# Tuning an antibody against ABC-three component system middle component 8

The starting design is an antibody Fv of 226 residues, set against a patch of helix, strand and loop on ABC-three component system middle component 8 from Commensalibacter (the sequence may be one domain of the protein). Every structure and outcome here is a computed prediction, and none comes from an experiment.

Target sequence: MLIPTKQTNPDWTVLNIVLLLLKLLKSERLVDFDHINEHVKNRLPECEPLVLSALDFLYLFDKVEYYQETDQIEYKGK

Starting design: VH: QVQLLQSGAELVRPGSSVKISCKASGYNFTIYAMHWVKQRPGQGLEWIGQIRPSNGNAHYNGNFRDKATLTADKSSSTAYMHLSSLTSEDSAVYFCARSTGLHNAFGYWGQGTLVTVSA VL: DIQMTQSPASLSVSVGETVTITCRASENIRNILIWYQQKQGKSPQLLVYAASKLADGVPSRFSGSGSGTQYSLKINSLQSEDFGSYYCQHRYKGQVTFGAGTKLEIK

Structure prediction before any mutation:
Amino acid sequence: MLIPTKQTNPDWTVLNIVLLLLKLLKSERLVDFDHINEHVKNRLPECEPLVLSALDFLYLFDKVEYYQETDQIEYKGK
Amino acid sequence: QVQLLQSGAELVRPGSSVKISCKASGYNFTIYAMHWVKQRPGQGLEWIGQIRPSNGNAHYNGNFRDKATLTADKSSSTAYMHLSSLTSEDSAVYFCARSTGLHNAFGYWGQGTLVTVSA
Amino acid sequence: DIQMTQSPASLSVSVGETVTITCRASENIRNILIWYQQKQGKSPQLLVYAASKLADGVPSRFSGSGSGTQYSLKINSLQSEDFGSYYCQHRYKGQVTFGAGTKLEIK
């Protein structure tokens, strides 16, 4: 109970998506939202339902900005 | 191979309208935004707007919000731009361009469509 | 909206020279800056994205640099195929704005 596993704790899966997205966003800085989901699906196909949770995490920690006009995600870090 | 093929040149009267097509091939049309760009003779590039074929949502440069209407037909992999109430200021070459997605630059361009508005 | 000022408007140079074109933004655009080349009568072609990354197939004599509000495109050892017009573009804050362009002509 005190040590989460991949099979029993979706928080570890969300963290894996967050790390994947951070790597992408640090490199690209501005990405179309439609491509976030495809990028995850191609690399972590079982994790697709959790992509929005990972993006919410990044948004809450001020790591990304969303531009509604163009449906894009910007990396806000250095 | 990604290819964007635009409809042919248009010669039209002031006050009329035109619809320009951009047929896409060589990629999944639904997951890339399609952009439209205006270039008047001897002048620079001006962004008109974008459309997302996946959901039909379009976003416009404010200067074109009352001028241009963007649509997409997923079944034919074709994006359209409708220009209304044409004046001589609308005489230009119009390009469609696809976003690269990840780089978010315009990596692929159509050949351009010349629109000439002549009294 | 964030303004882009591109300079010079035109430049007359010889093959083999080194050229620098600049773009200035009215506020920090965080390296979301793109360069295009357009040859006479042709569509624009992507050269540089993210201020400094070369697009596939672009010769290494091209380089992009800059940060914040000021960005540059440098062409080392100019070749005859490099003549044409160059445009910067930013895409920061959901905006899409091109610079006015630089026409590069043979001397």
């Amino acid at each position: 109970m005190l040590i989460p596993t991949k099979q029993t704790n979706p928080d570890w899966t969300v963290l894996n998506i967050v790390l994947l997205l951070l790597k992408l966003l640090k490199s690209e800085r501005l990405v179309d939202f439609d491509h976030i989901n495809e990028h995850v699906k191609n690399r972590l196909p079982e994790c697709e339902p959790l992509v929005l949770s990972a993006l919410d995490f990044l948004y809450l920690f001020d790591k990304v900005e969303y531009y509604q006009e163009t449906d894009q995600i910007e990396y806000k870090g250095k | 191979q990604v290819q964007l093929l635009q409809s042919g040149a248009e010669l039209v009267r002031p006050g009329s309208s035109v619809k320009i097509s951009c047929k896409a091939s060589g990629y999944n049309f639904t997951i890339y935004a399609m952009h439209w760009v205006k270039q008047r003779p001897g002048q620079g590039l001006e962004w008109i707007g974008q459309i997302r074929p996946s959901n039909g949502n379009a976003h416009y440069n404010g200067n074109f919000r009352d001028k241009a209407t963007l649509t997409a037909d997923k079944s034919s992999s074709t994006a359209y731009m409708h220009l209304s109430s044409l004046t001589s200021e609308d005489s230009a070459v119009y390009f469609c361009a696809r976003s690269t997605g990840l780089h978010n630059a315009f990596g692929y361009w159509g050949q351009g469509t010349l629109v000439t508005v002549s009294a | 909206d964030i303004q882009m000022t591109q300079s010079p408007a035109s430049l007359s140079v010889s093959v083999g020279e080194t050229v620098t074109i600049t773009c200035r933004a009215s506020e920090n655009i965080r390296n979301i800056l793109i360069w295009y080349q357009q040859k006479q009568g042709k569509s624009p072609q992507l050269l540089v994205y993210a201020a400094s990354k070369l697009a596939d197939g672009v010769p290494s004599r091209f380089s992009g640099s800059g940060s914040g509000t000021q960005y540059s495109l440098k062409i080392n050892s100019l070749q005859s195929e490099d003549f044409g017009s160059y445009y910067c573009q930013h895409r920061y804050k959901g905006q899409v704005t091109f610079g006015a362009g630089t026409k590069l002509e043979i001397k």

Antibody residues are marked HC (heavy chain) or LC (light chain) and numbered sequentially along each chain; unmarked residues belong to the target.

In CDR-H1, HC Ile31 and HC Tyr32 meet the helix bearing His35 and Glu38. In CDR-H2, HC Arg52 forms salt bridges with Asp32, Asp34 and Asp71, while HC Gln50 and HC His59 rest against Thr70 and Glu69. CDR-H3 reaches Leu24, Glu28, Leu30 and Asp32. The light chain meets Ser27, Arg29, Leu30, Tyr67 and Glu74.

Each variant is built on the best design so far, called the reference, and compared with it.

## 1. HC Arg52→Lys

What happens when HC Arg52→Lys exchanges one positive side chain for another in CDR-H2?

The replacement is predicted to be neutral, and the reference stays. Lysine keeps the salt bridges to Asp34 and Asp71 but loses arginine's contact with Asp32 and its hydrogen bond to the Thr70 backbone. Elsewhere, LC Arg30 gains a hydrogen bond to the Tyr75 backbone. A positive charge among these aspartates may matter more than the exact group carrying it.

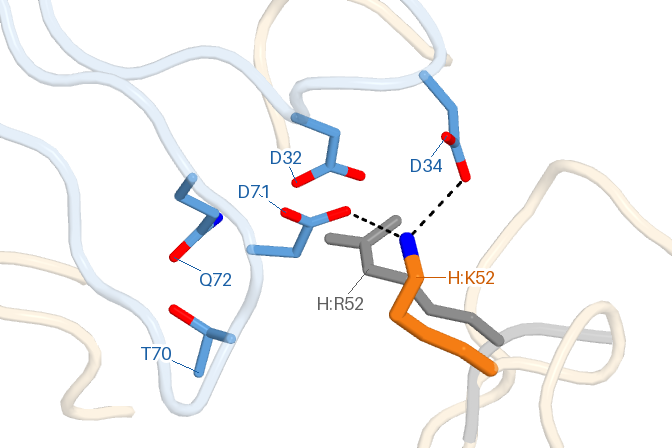
HC Arg52→Lys near Asp32, Asp34, Thr70 and Asp71, with the old side chain gray, the new one orange and target residues blue. Here and below, any dashes link polar atoms that lie close in one sampled model; a bond that most other predictions lack is treated as absent in the text.

## 2. HC Tyr32→Asn, HC Arg52→Ala and LC Gly94→Asn

How does the design respond to HC Tyr32→Asn, HC Arg52→Ala and LC Gly94→Asn together?

This variant is predicted to bind more weakly and is set aside. It has no reliable pose, so only the old contacts offer clues. The replacements remove the ring lying against His35 and the charge facing the aspartates, and add a side chain where glycine grazes Tyr67, Thr70 and Gln72. Any of these could be costly, and this variant cannot separate them.

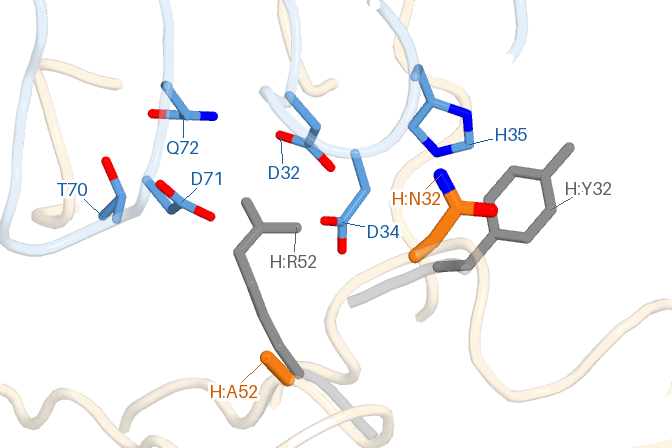
HC Arg52→Ala and HC Tyr32→Asn, laid onto the earlier design's pose, with Asp32, Asp34, His35 and Asp71.

## 3. LC Lys93→Leu

What does LC Lys93→Leu do in CDR-L3?

Predicted affinity decreases, so the lysine stays. It lies against Tyr67 in the reference, whereas the leucine variant cannot be placed with confidence. Leucine might seem a natural partner for an aromatic ring, but it is shorter, branched and uncharged. Lysine's reach, or its charge near an acidic surface, may be what suits this spot.

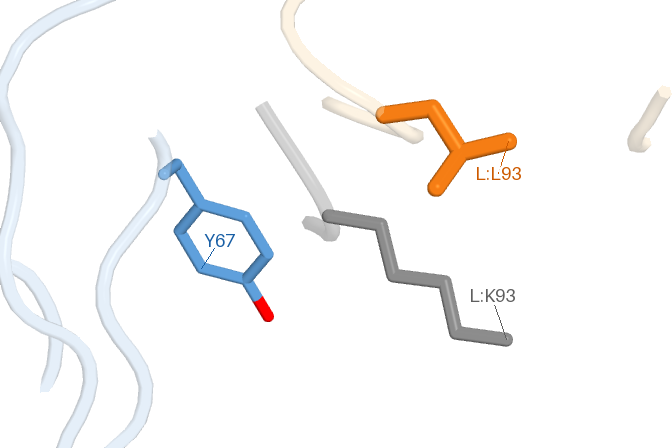
LC Lys93→Leu beside Tyr67.

## 4. HC Ser54→Gly

What follows when HC Ser54→Gly removes a small side chain from CDR-H2?

Predicted affinity is essentially unchanged, and the serine is retained. It only brushes Asp34, and glycine makes no lasting contact with the target. HC Leu102 also settles against Glu28. In this pose, the serine seems to offer little that can be lost.

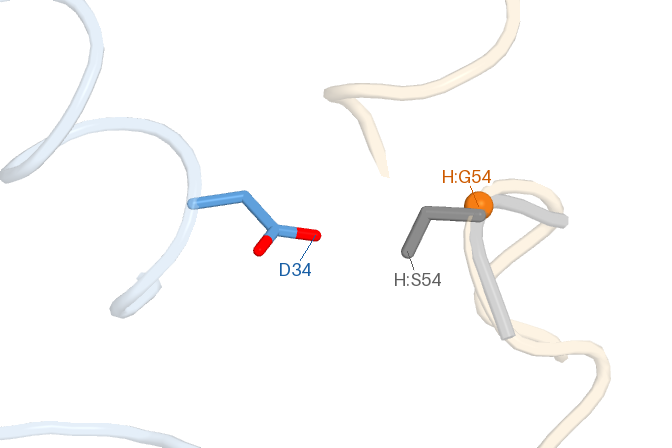
HC Ser54→Gly beside Asp34.

## 5. LC Tyr49→Asn

How does the framework replacement LC Tyr49→Asn fare?

The variant is predicted to bind about as well as the reference and is not carried forward. Tyrosine scarcely reaches Glu28, while asparagine hydrogen-bonds to it, and the HC Gly101 backbone gains a hydrogen bond to His35. New hydrogen bonds need not bring a net gain, perhaps because polar groups must give up water to form them.

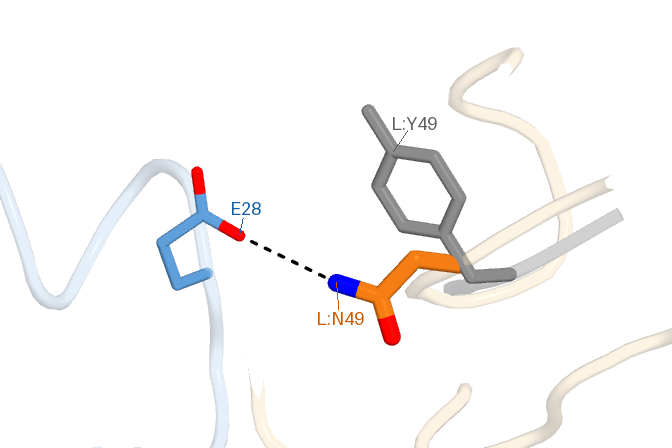
LC Tyr49→Asn beside Glu28.

## 6. LC Gly94→Asn

What is the effect of LC Gly94→Asn on its own?

It is predicted to be deleterious, and the reference is unchanged. Glycine sits at the fringe of Tyr67, Thr70 and Gln72, and with asparagine no dependable pose emerges. The space may be too tight for an amide side chain. This replacement could account for the decline in variant 2, though that does not show its two companions to be harmless.

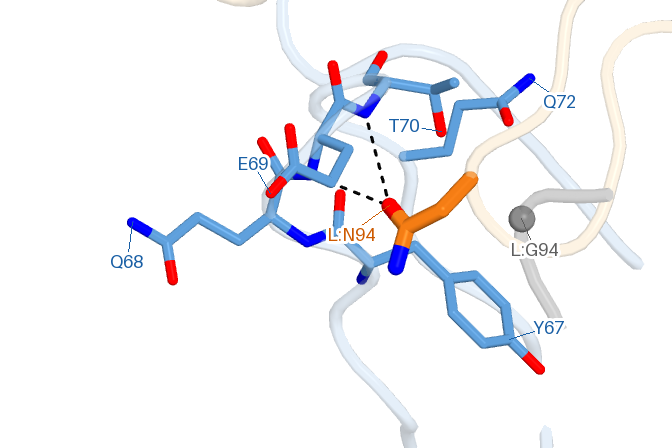
LC Gly94→Asn near Tyr67, Thr70 and Gln72.

## 7. HC Leu102→Lys

What happens when HC Leu102→Lys puts a charge into CDR-H3?

The variant is predicted to bind more tightly and becomes the reference. Leucine's contact with Leu24 disappears, and lysine only skims Glu28, so the local contacts do not explain the gain.

The wider interface shifts, however. HC Ile31 now lies against Asp34, HC Ser54 hydrogen-bonds to that same aspartate, and the HC Ala33 backbone bonds to Asp32. Meanwhile HC His103 loses its hydrogen bond to Glu28, and LC Ile32 leaves Leu30. The benefit may come from this reseating, helped by extra positive charge near an acidic patch.

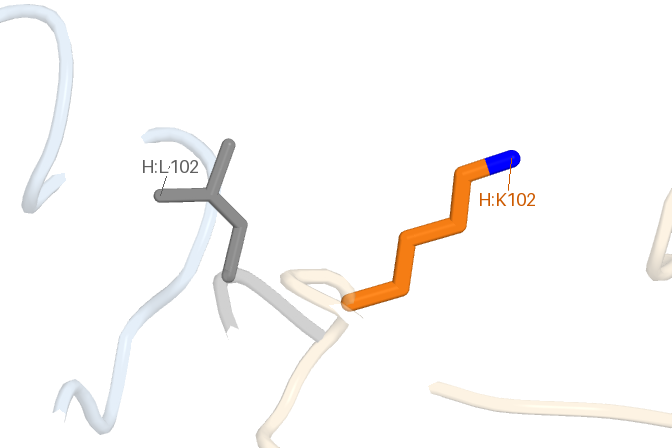
HC Leu102→Lys, with the old binder laid onto the new pose and no target residue close enough to be drawn.

## 8. HC Gly101→Arg, LC Ile32→Leu and LC Gly94→Ala

What comes of combining HC Gly101→Arg, LC Ile32→Leu and LC Gly94→Ala?

The modelled interface improves, and all three replacements enter the reference. Each position goes from glancing contact to a firmer fit: HC Arg101 against His35, LC Leu32 against Arg29, and LC Ala94 against Tyr67. HC Asn104 gains a hydrogen bond to Asp32, while the HC Ala33 bond to Asp32 and a salt bridge between LC Arg30 and Glu74 are lost.

No single replacement can take the credit. Still, LC position 94 evidently accommodates a methyl group in this setting, which fits the idea of a small space there.

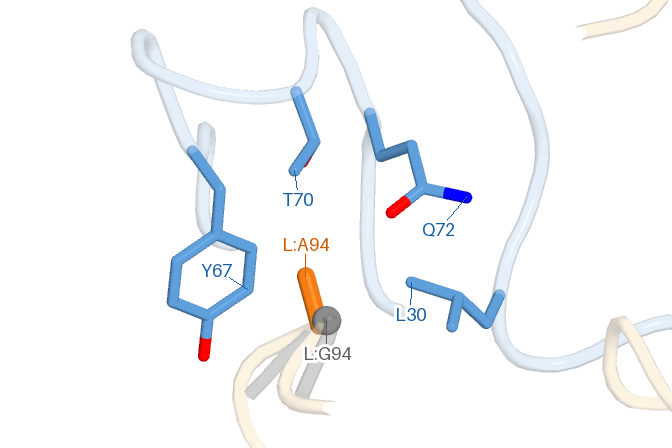
LC Gly94→Ala among Leu30, Tyr67, Thr70 and Gln72.

## 9. HC His103→Val

How does HC His103→Val affect the design?

Predicted affinity increases, and the valine is carried forward. Histidine lies against Glu28 and Arg29. Valine keeps the Arg29 contact, and its backbone forms a hydrogen bond with the backbone of Glu28. The smaller, β-branched residue may let CDR-H3 approach more closely or favor a suitable main-chain shape. A side-chain replacement can thus change what the backbone does.

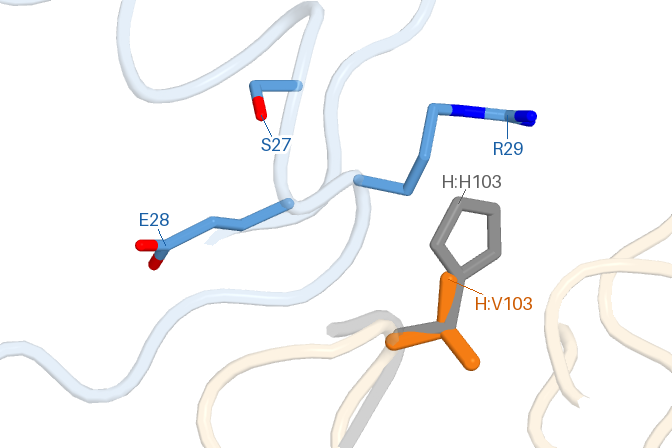
HC His103→Val beside Ser27, Glu28 and Arg29.

## 10. HC Ile31→Met, LC Leu32→Tyr and LC Arg91→Lys

What do HC Ile31→Met, LC Leu32→Tyr and LC Arg91→Lys do together?

The variant is predicted to bind far worse and is dropped. Its placement on the target is uncertain. In the reference, HC Ile31 fits against Asp34 and His35 and bonds to His35 through its backbone, LC Leu32 meets Arg29, and LC Arg91 meets Leu30. The replacements largely preserve hydrophobicity or charge but all alter shape, which may disturb these fits. Their separate effects are unknown.

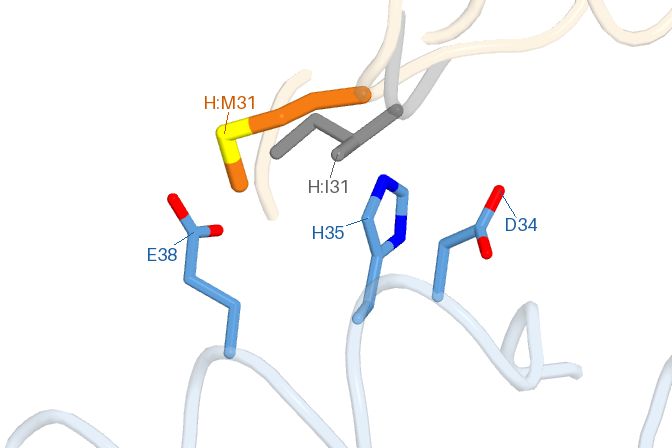
HC Ile31→Met, laid onto the earlier design's pose, with Asp34, His35 and Glu38.

## 11. HC Ile31→Gln, HC Ser54→Tyr and LC Ala94→His

How does the combination of HC Ile31→Gln, HC Ser54→Tyr and LC Ala94→His fare?

Predicted affinity decreases sharply, and the reference stands. No trustworthy pose is found. Glutamine replaces the hydrophobic side chain against Asp34 and His35, tyrosine replaces the small hydrogen-bond donor to Asp34, and histidine brings a ring to the spot beside Tyr67. Crowding is plausible, but no one replacement can be blamed. Although this variant and variant 10 both alter HC Ile31, neither isolates it.

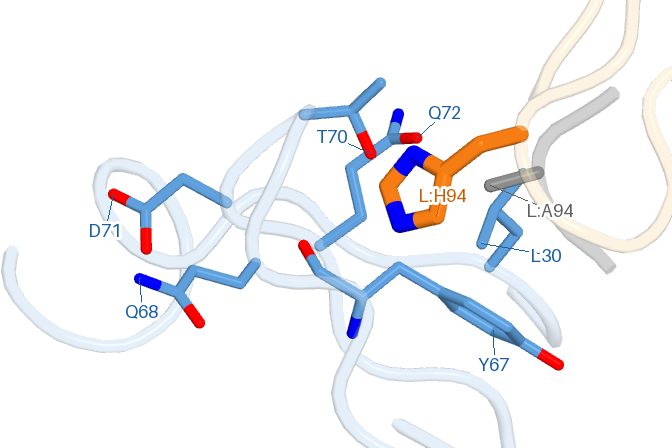
LC Ala94→His, laid onto the earlier design's pose, near Leu30, Tyr67, Thr70 and Gln72.

## 12. LC Asn31→Asp

What happens when LC Asn31→Asp adds a negative charge to CDR-L1?

The replacement is predicted to be beneficial and joins the reference. Asparagine has no persistent target contact, while aspartate comes just within reach of Arg29. Elsewhere, HC Arg101 gains a hydrogen bond to His35. No salt bridge appears at the new aspartate, so longer-range attraction to Arg29 is a possible explanation. Even on a mostly acidic site, the local charge deserves attention.

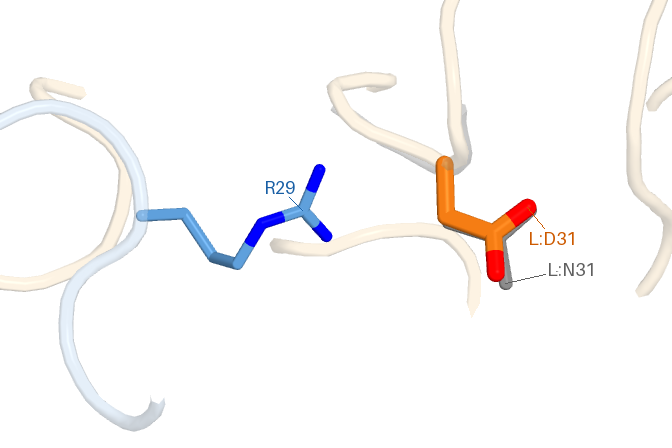
LC Asn31→Asp near Arg29.

## 13. LC Tyr92→His

What does LC Tyr92→His change in CDR-L3?

The modelled interface is about as good as before, so the tyrosine remains. Its ring lies against Glu74, whereas histidine hydrogen-bonds to that residue. At the same time, HC Lys102 loses a hydrogen bond to Ser27 that it makes in the current reference, and HC Val103 loses its contact with Arg29. The gain and losses may roughly cancel.

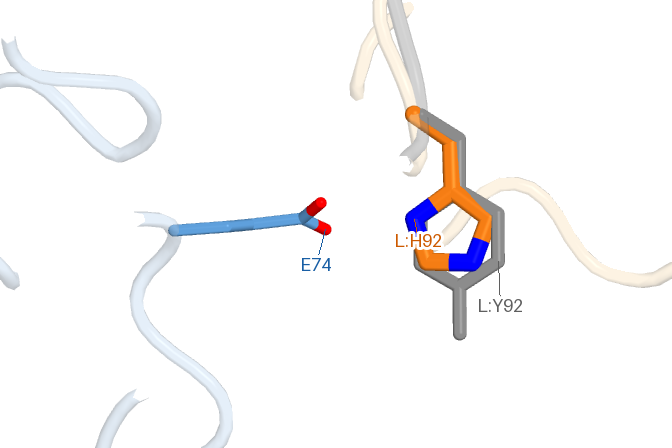
LC Tyr92→His beside Glu74.

## 14. HC Arg101→Lys

What is the effect of HC Arg101→Lys in CDR-H3?

The modelled interface deteriorates, and the arginine is kept. Both side chains lie against Glu28 and His35, but only arginine hydrogen-bonds to His35 and forms a salt bridge with Glu38. The losses spread: HC Ile31 gives up its backbone bond to His35, HC Tyr32 leaves His35, and HC Lys102 releases Ser27.

Arginine's longer reach and broad guanidinium group probably matter here. The same exchange is predicted to be neutral at HC position 52, where lysine keeps salt bridges to the target.

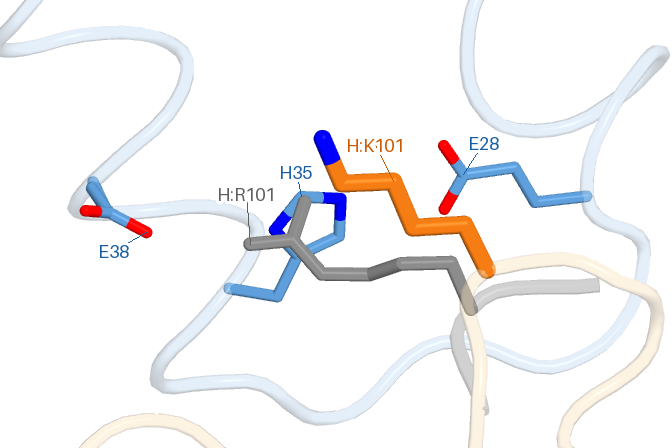
HC Arg101→Lys with Glu28, His35 and Glu38.

## 15. LC Ala94→Arg

How does the design respond to LC Ala94→Arg?

The variant is predicted to bind much more weakly, so the alanine stays. Alanine nestles against Tyr67, while the arginine variant yields no convincing pose. As with asparagine, and with histidine in combination, a larger residue here accompanies a poorer prediction. Limited room is the simplest inference, although all three are also polar.

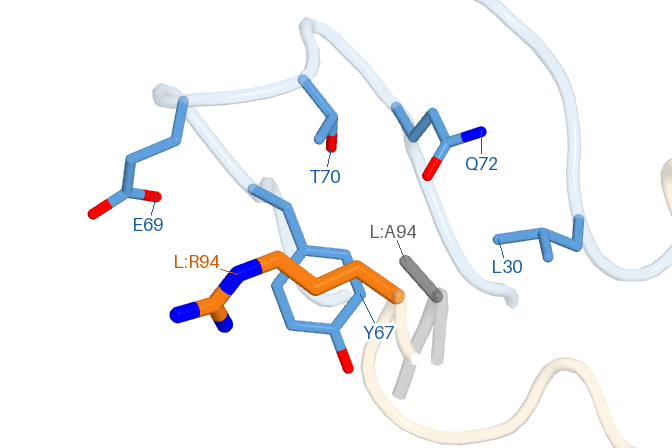
LC Ala94→Arg near Leu30, Tyr67, Glu69, Thr70 and Gln72.

## The resulting design

The best design overall is variant 12, which carries HC Gly101→Arg, HC Leu102→Lys, HC His103→Val, LC Asn31→Asp, LC Ile32→Leu and LC Gly94→Ala. It is predicted to bind far better than the starting design, and its interface is modelled with confidence.

Final design: VH: QVQLLQSGAELVRPGSSVKISCKASGYNFTIYAMHWVKQRPGQGLEWIGQIRPSNGNAHYNGNFRDKATLTADKSSSTAYMHLSSLTSEDSAVYFCARSTRKVNAFGYWGQGTLVTVSA VL: DIQMTQSPASLSVSVGETVTITCRASENIRDLLIWYQQKQGKSPQLLVYAASKLADGVPSRFSGSGSGTQYSLKINSLQSEDFGSYYCQHRYKAQVTFGAGTKLEIK

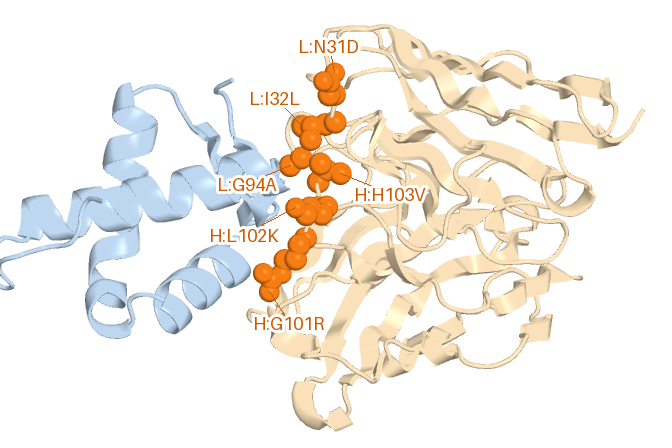
The whole final complex, with the target pale blue, the binder pale orange and side chains that differ from the start shown as orange spheres.

## What this target wants from a binder

The predictions favor positive heavy-chain residues facing the target's acidic surface. HC position 52 engages Asp32 and Asp34 with arginine, though lysine is tolerated in the starting design. HC position 101 prefers arginine, which reaches His35 and Glu38. Lysine is favored over leucine at HC position 102, near Ser27, and valine over histidine at HC position 103, where the backbone pairs with Glu28.

HC Ile31 and HC Tyr32 cover His35, HC Ser54 bonds to Asp34, and HC Asn104 links Leu30, Asp32 and Gln72. On the light chain, LC Arg30 bonds to the backbone of Lys76 and Gly77, LC Leu32 meets Arg29, and LC Arg91 meets Leu30. These are sensible to keep, although their individual contributions to the final interface are untested.

Near Arg29, the predictions favor aspartate at LC position 31. Facing Glu74, LC position 92 accepts tyrosine or histidine. Beside Tyr67, they favor lysine at LC position 93 and a very small residue, alanine or glycine, at LC position 94. They argue against larger polar side chains at LC position 94, leucine at LC position 93, and treating lysine as an equivalent of arginine at HC position 101.